# A minibinder on the helical face of a Clostridia tetraphosphatase

The binder covers a surface of helices and loops on the symmetrical bis(5'-nucleosyl)-tetraphosphatase from Clostridia, where nonpolar and aromatic side chains lie among charged ones.

Target sequence: MQEDAMIPYLKKRLGKERFLHSERTANEAVRLAAVYGADKRKAYLAGMLHDIGKGMSAGELVKTASENGISIDKYEKDNPELLHGKVSAHLAKTDLGITDGEILAAIESHTTGRKNMTLLEKIVYIADLIEPGRNFEGLREIRELAYKDIDAAARLALSHVMLYVKEKGLTLHPNSAEAYEYLKPEDSV

The starting design, a three-helix minibinder of 64 residues: MTEEERYKRFYEDFKENKNYFFRLFLRFLPPETGFPLPSDTKVEDLSEEEQKKIFEAMYRYIFS

Computed backbone of the complex, before any changes:
């Protein structure tokens, strides 16, 4: 992967604030990867690239997905913003040559979570929500847990996001509830 | 995961993080969910029965 091509690409595609968010997310993901023993380079790349599709309109997201064989389910039809993870993963592959399935899965899953997320997927999901530029009710509690018990942090984060989506009257993708359900304590006592 | 297992898991998370979830309840749930509360209400001011009603409102709002 050509890192010298990635920065100009992201700056051109994202506005200044979304680019900074992507950098902060990447740096947070690296810190989490260090704590949990995940691949730091993969965490960095997935964090930098997770929001490529965020600047696109609903029409652009649907058009890009349709033209490139990316499936659009009924929830994504109702709320096209849900497509930006899938579109971001696609563009990371086609425009930046990212072929690593773990990186692509983390980019794709960051929008809603999914059942049985890998450690990298959980790291990127959490990093997106807790990076230093974020400010929302409950953030402090999620941040504190993130560096102690990533599964517990993810359950709190998913609860917050599901409440937020419902309060906004937006379509909630069932992936988020499924992600929550699969984040149970391991052989906890 | 069954509906029963999800309910129990969410209730355990609620009980372990009461202040977090109570603030989310006040922030996100509409007043028609049963009992409007002043924004400065603290979870320790509520009975266990009242806390359980808040939990059930949140659970239904998200999952059911």

All structures and outcomes here come from computation, and none from measurement. Each step alters the best design so far, called the reference. Substitutions always refer to binder residues.

## The contact faces of helices 1 and 2

Step 1, Arg23Asp in helix 2, is computed to be strongly unfavorable. Arg23 forms salt bridges with target Glu137 and Glu141, whereas the variant cannot be placed confidently. Aspartate puts a negative charge beside these acids, so repulsion is a likely cause.

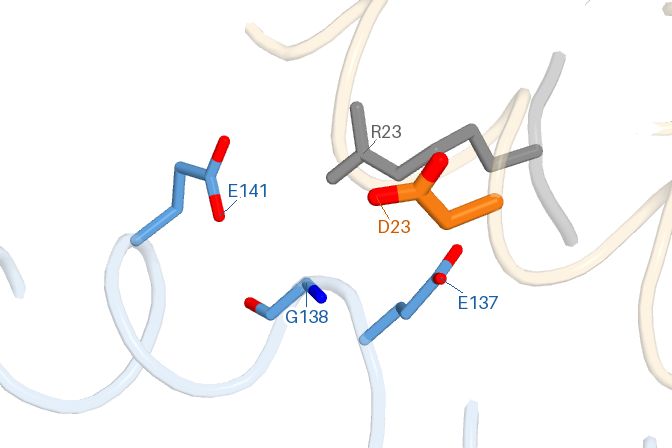
Arg23Asp near target Glu137 and Glu141, with the old side chain gray, the new one orange and target residues blue. In every panel, a dashed line is a polar contact in that particular model; only those that persist from model to model count as bonds in the text.

In step 2, Phe21Met/Phe28Leu, the modelled interface deteriorates sharply. Along helix 2, Phe21 rests on target Leu156 and Ser159, while Phe28 covers target His160, Leu163, Tyr164 and Glu167. No reliable complex emerges although both replacements are hydrophobic, suggesting that ring shape or size matters at one or both sites.

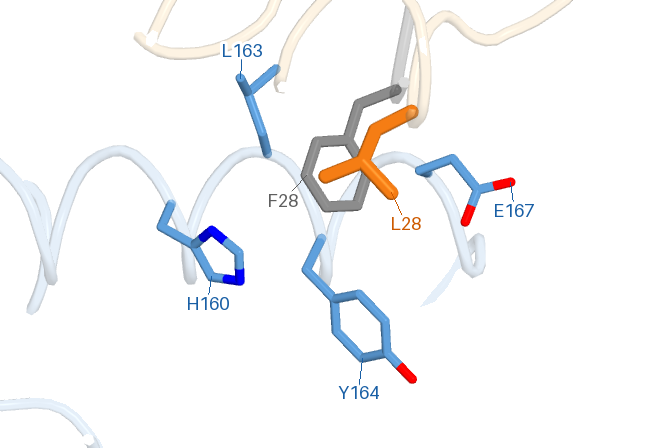
Phe28Leu beside target His160, Leu163, Tyr164 and Glu167.

Arg6Tyr/Asn17Ser, step 3, is predicted to be very harmful. Arg6 in helix 1 pairs with target Glu181, and Asn17 in the following loop touches target Leu156. The variant's placement is uncertain. Tyrosine cannot keep the salt bridge, but the shorter serine may also contribute.

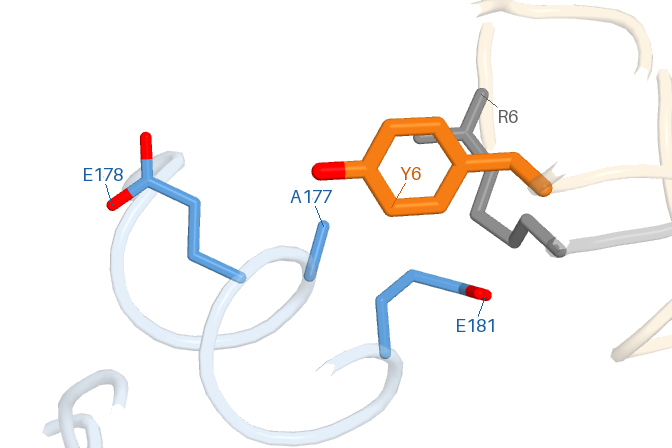
Arg6Tyr near target Ala177, Glu178 and Glu181.

Step 4 combines Asp13Arg/Tyr20Thr/Met58Trp, and the modelled interaction gets much weaker. Asp13 forms a salt bridge with target Arg155, Tyr20 lies against target Gly138, Glu141, Ile142 and Leu156, and Met58 in helix 3 grazes target Leu163. No convincing arrangement survives. Repulsion at 13, a missing ring at 20 and bulk at 58 are all possible causes.

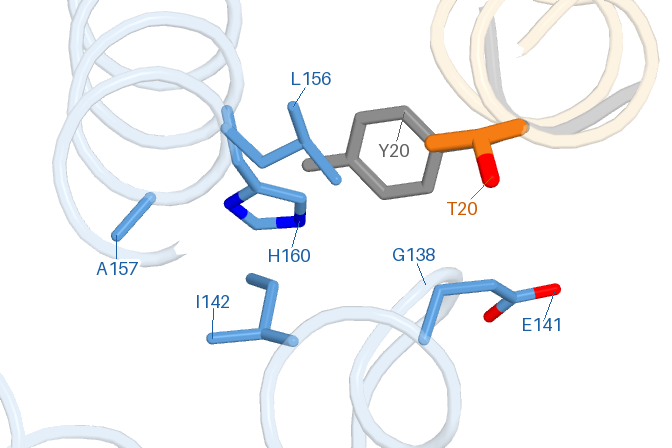
Tyr20Thr, with the variant overlaid on the reference pose, near target Gly138, Glu141, Ile142 and Leu156.

Step 5, Arg9Glu, is predicted to impair binding severely. Arg9 in helix 1 sits near the like-charged target Arg155, so an acid might seem suitable, yet the variant finds no dependable position. Arg9 also leans on target Tyr180 and Pro185. Glutamate may lose that packing and be repelled by target Glu181.

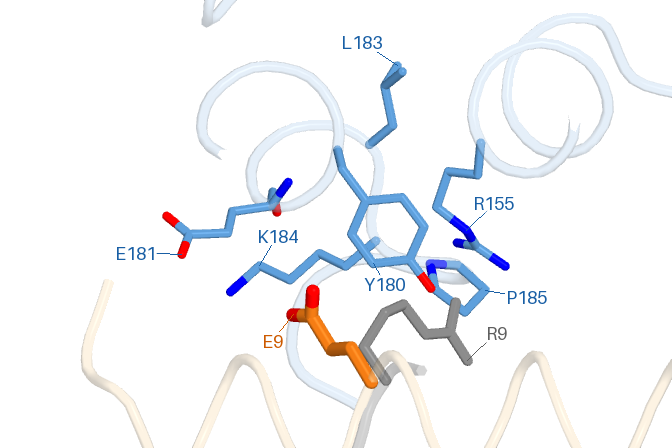
Arg9Glu among target Arg155, Tyr180, Glu181 and Pro185.

With Leu24Lys in step 6, the modelled interface deteriorates greatly. Leu24 in helix 2 contacts target His160 and Leu163, and the lysine variant has no well-defined docking. Burying a charge against this patch is probably costly.

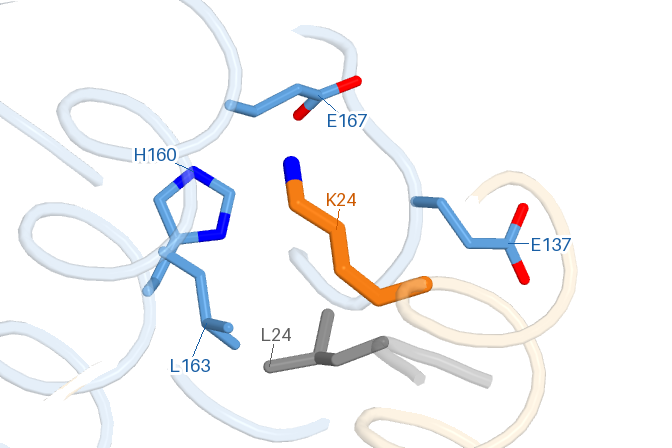
Leu24Lys near target His160 and Leu163.

Step 7, Tyr20Phe, is computed to be favorable and becomes the reference. The ring keeps its contacts with target Gly138, Glu141, Ile142 and Leu156, losing the hydrogen bond to the Leu156 backbone. That bond may not repay the cost of removing the hydroxyl from water.

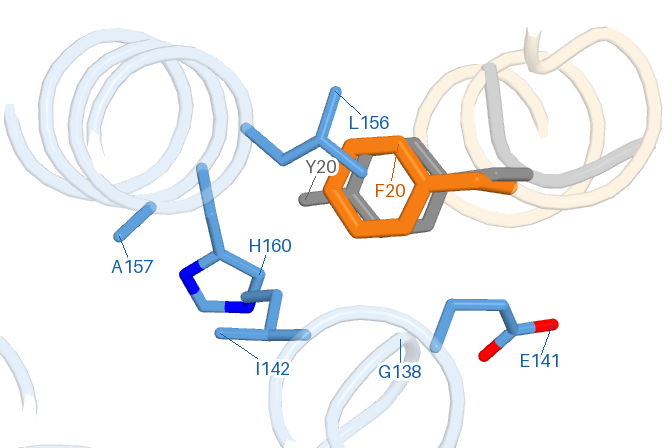
Tyr20Phe against target Gly138, Glu141, Ile142 and Leu156.

## Around target Arg155 and Tyr180

Phe10His/Met58Asn, step 8, is predicted to be very harmful. His10 in helix 1 packs against target Tyr180, as Phe10 does, and adds a hydrogen bond to it. Position 58 still only brushes target Leu163. These contacts do not explain the loss, though two more polar side chains might weaken the binder's own packing.

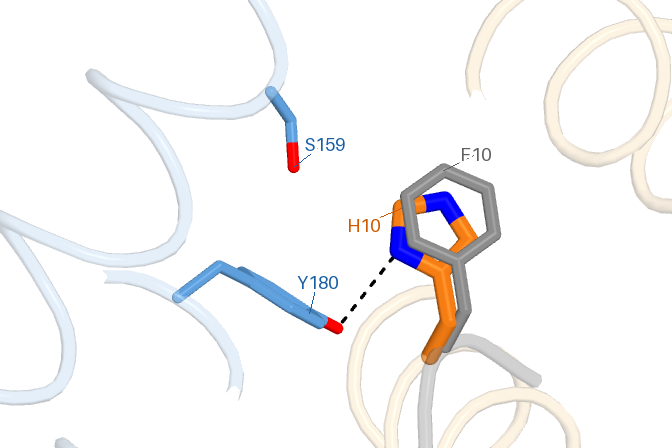
Phe10His beside target Ser159 and Tyr180.

In step 9, Arg9Gln/Phe20Tyr, the modelled interaction gets far weaker. In the reference, Arg9 touches target Tyr180, Lys184 and Pro185; glutamine exchanges Pro185 for Arg155. Tyr20 regains its backbone hydrogen bond, and among other shifts, binder Arg27 loses its contact with target Glu137 and its salt bridge to Glu167. Undoing step 7 probably explains part of the loss, and Gln9 may add to it.

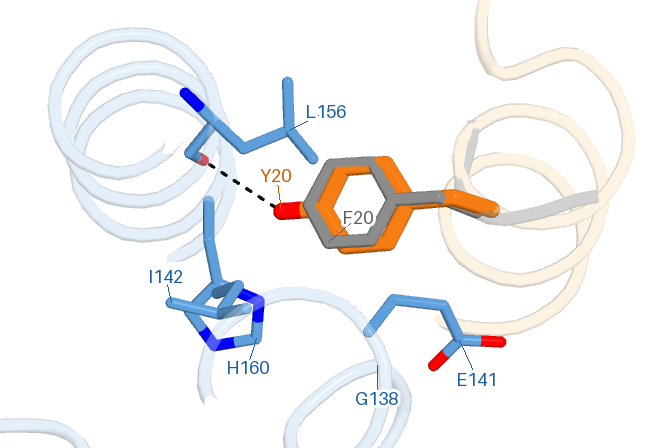
Phe20Tyr against target Gly138, Glu141, Ile142 and Leu156.

Step 10, Asp13Trp/Phe21Ala, is computed to be highly unfavorable. Asp13 offers a salt bridge to target Arg155 and a hydrogen bond to Tyr180, while Phe21 covers target Leu156 and Ser159. With both acid and ring gone, the binder cannot be positioned reliably, and either change could be responsible.

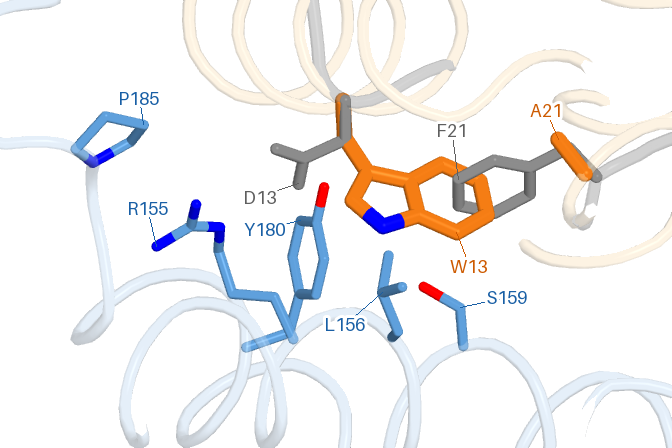
Asp13Trp/Phe21Ala, overlaid on the reference pose, near target Arg155, Leu156, Ser159 and Tyr180.

## The binder's tail and the turn between helices 1 and 2

Ser64Gly, step 11, is predicted to be harmless but brings no clear gain, so it is not kept. The terminal serine scarcely reaches target Lys166 and glycine makes no lasting contact, so little appears to be at stake.

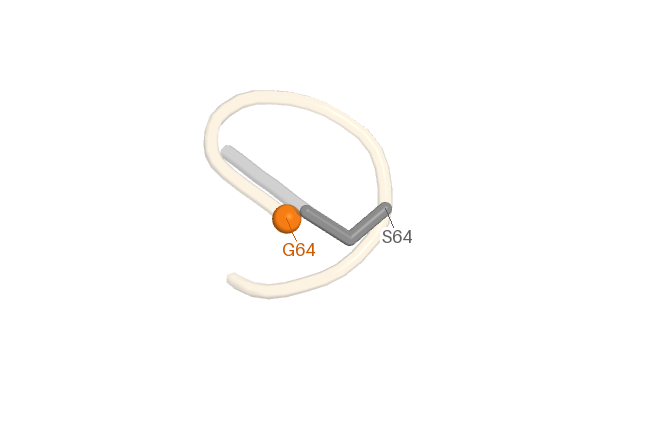
Ser64Gly, with no target residue near enough to draw.

Step 12 introduces Glu16Lys/Asn17His, and the modelled interface improves, making this the reference. Glu16 has no stable target partner, but Lys16 reaches target Glu186. His17 keeps the contact with target Leu156 and hydrogen-bonds to Glu186. Elsewhere, binder Arg9 gains a bond to the backbone of target Leu183, while binder Asp13 ends up near the like-charged Glu186. A positive charge and a hydrogen-bond donor plausibly suit this acidic loop, although neither substitution is tested alone.

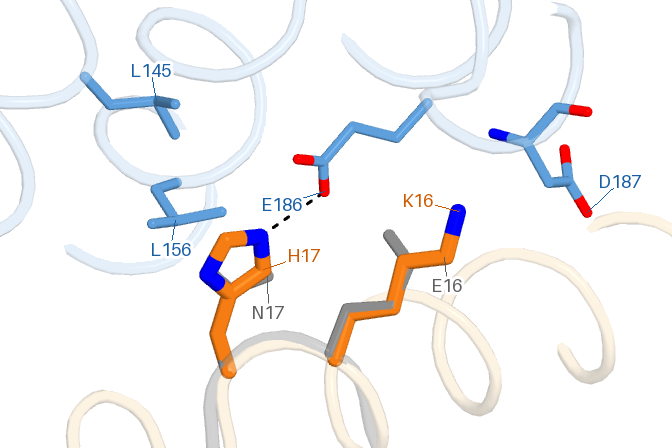
Glu16Lys/Asn17His near target Leu156, Glu186 and Asp187.

After Asn19Ala in step 13, the modelled interaction is essentially unchanged, and the reference keeps asparagine. Neither side chain at this helix 2 position steadily engages the target.

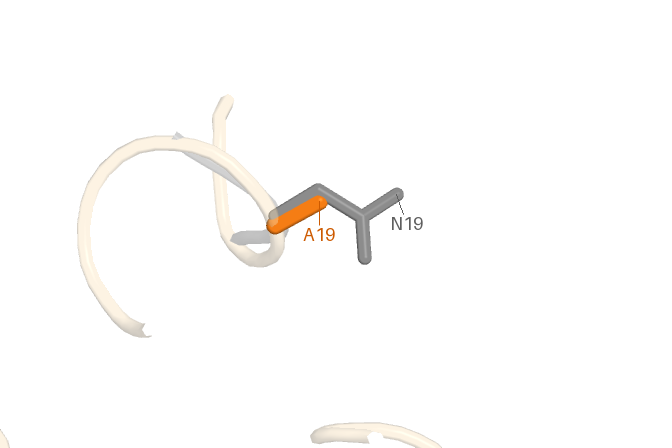
Asn19Ala, with no target residue within drawing range.

## The acidic rim and the patch around target Leu163

Step 14, Glu12Arg/Arg27Glu/Met58Phe, is predicted to impair binding greatly. Glu12 in helix 1 has no steady contact, and Arg12 only skims target Pro185, Glu186 and Asp187. Glu27 gives up the salt bridge to target Glu167 and sits against the like-charged Glu137. Phe58 presses on target Leu163, which methionine hardly reaches. Repulsion and crowding are both candidate explanations.

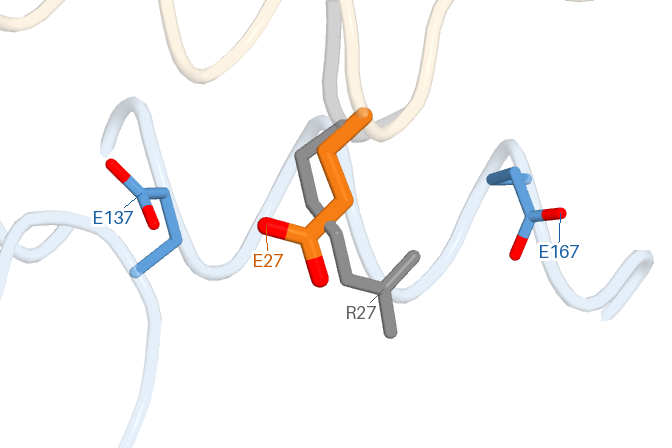
Arg27Glu near target Glu137 and Glu167.

Glu12Arg/Arg27Glu/Tyr61Met, step 15, is computed to be roughly neutral and is not carried forward. Arg12 and Glu27 make only glancing contact with target Glu186 and Glu137, respectively. In helix 3, Met61 retains the tyrosine's packing on target Leu163, Lys166 and Glu167 without its backbone hydrogen bond, and Met58 settles onto Leu163. Since both charge reversals are tolerated here, Phe58 becomes the likelier problem in step 14, although Met61 could instead be compensating.

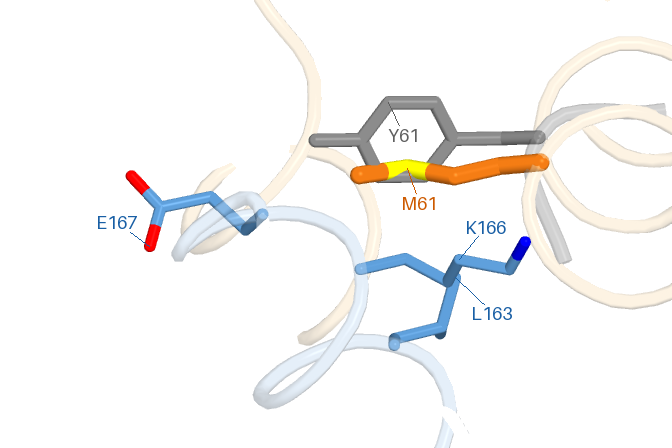
Tyr61Met beside target Leu163, Lys166 and Glu167.

Step 16, Glu12Arg/Arg23Ile/Leu26Gln, is predicted to be helpful and becomes the reference. Arg12 now rests on target Glu186. Ile23 still touches target Glu137, without the salt bridges to it and Glu141, and position 26 has no steady target contact before or after. Among other shifts, binder Phe10 gains packing on target Met162, and binder Met58 on Leu163. No single substitution can be credited. Still, the Arg23 salt bridges are dispensable here, which suggests that step 1 suffers mainly from the added acid.

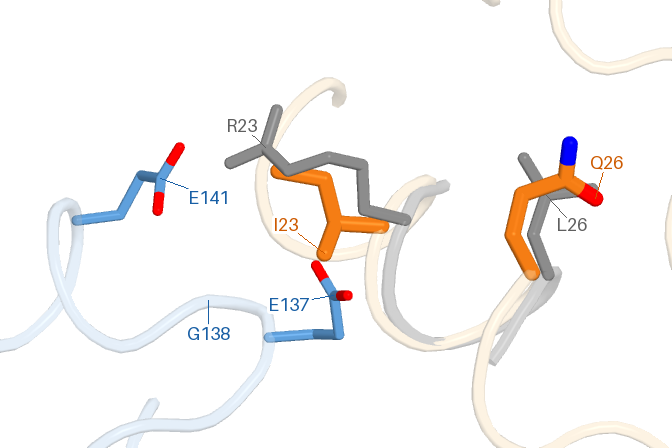
Arg23Ile/Leu26Gln with target Glu137, Gly138 and Glu141.

## The interface as a whole

The best design comes from step 16 and carries Glu12Arg/Glu16Lys/Asn17His/Tyr20Phe/Arg23Ile/Leu26Gln. Its interface is modelled with confidence and is predicted to be far better than the starting one.

Final sequence: MTEEERYKRFYRDFKKHKNFFFILFQRFLPPETGFPLPSDTKVEDLSEEEQKKIFEAMYRYIFS

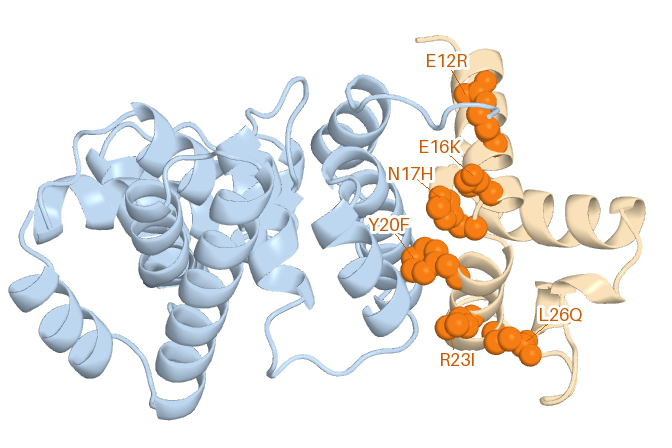
The final complex, with the target pale blue, the binder pale orange and side chains that differ from the start as orange spheres.

The predictions favor a nonpolar center built on helix 2: Phe20, in preference to tyrosine, against target Ile142 and Leu156, Phe21 at target Ser159, and Leu24 and Phe28 over target His160 and Leu163. Binder Phe10, Met58, Tyr61 and Ile62 extend this packing across target Tyr180, Met162 and Leu163.

Around that center, they favor complementary polar side chains: binder Arg6 for target Glu181, Asp13 for Arg155, and Arg9 along target Tyr180 to Pro185. Basic or hydrogen-bonding groups at binder positions 12, 16 and 17 suit target Glu186. Positions 19 and 64 tolerate the small residues tried, while 23, 27 and 61 can change in some combinations.

The predictions argue most directly against an acid at binder position 9 or 23 and a lysine at 24. Losing the rings at 21 and 28, replacing Arg6, Phe10 or Asp13, and making position 58 bulkier or polar also look risky, though that evidence comes only from combined substitutions.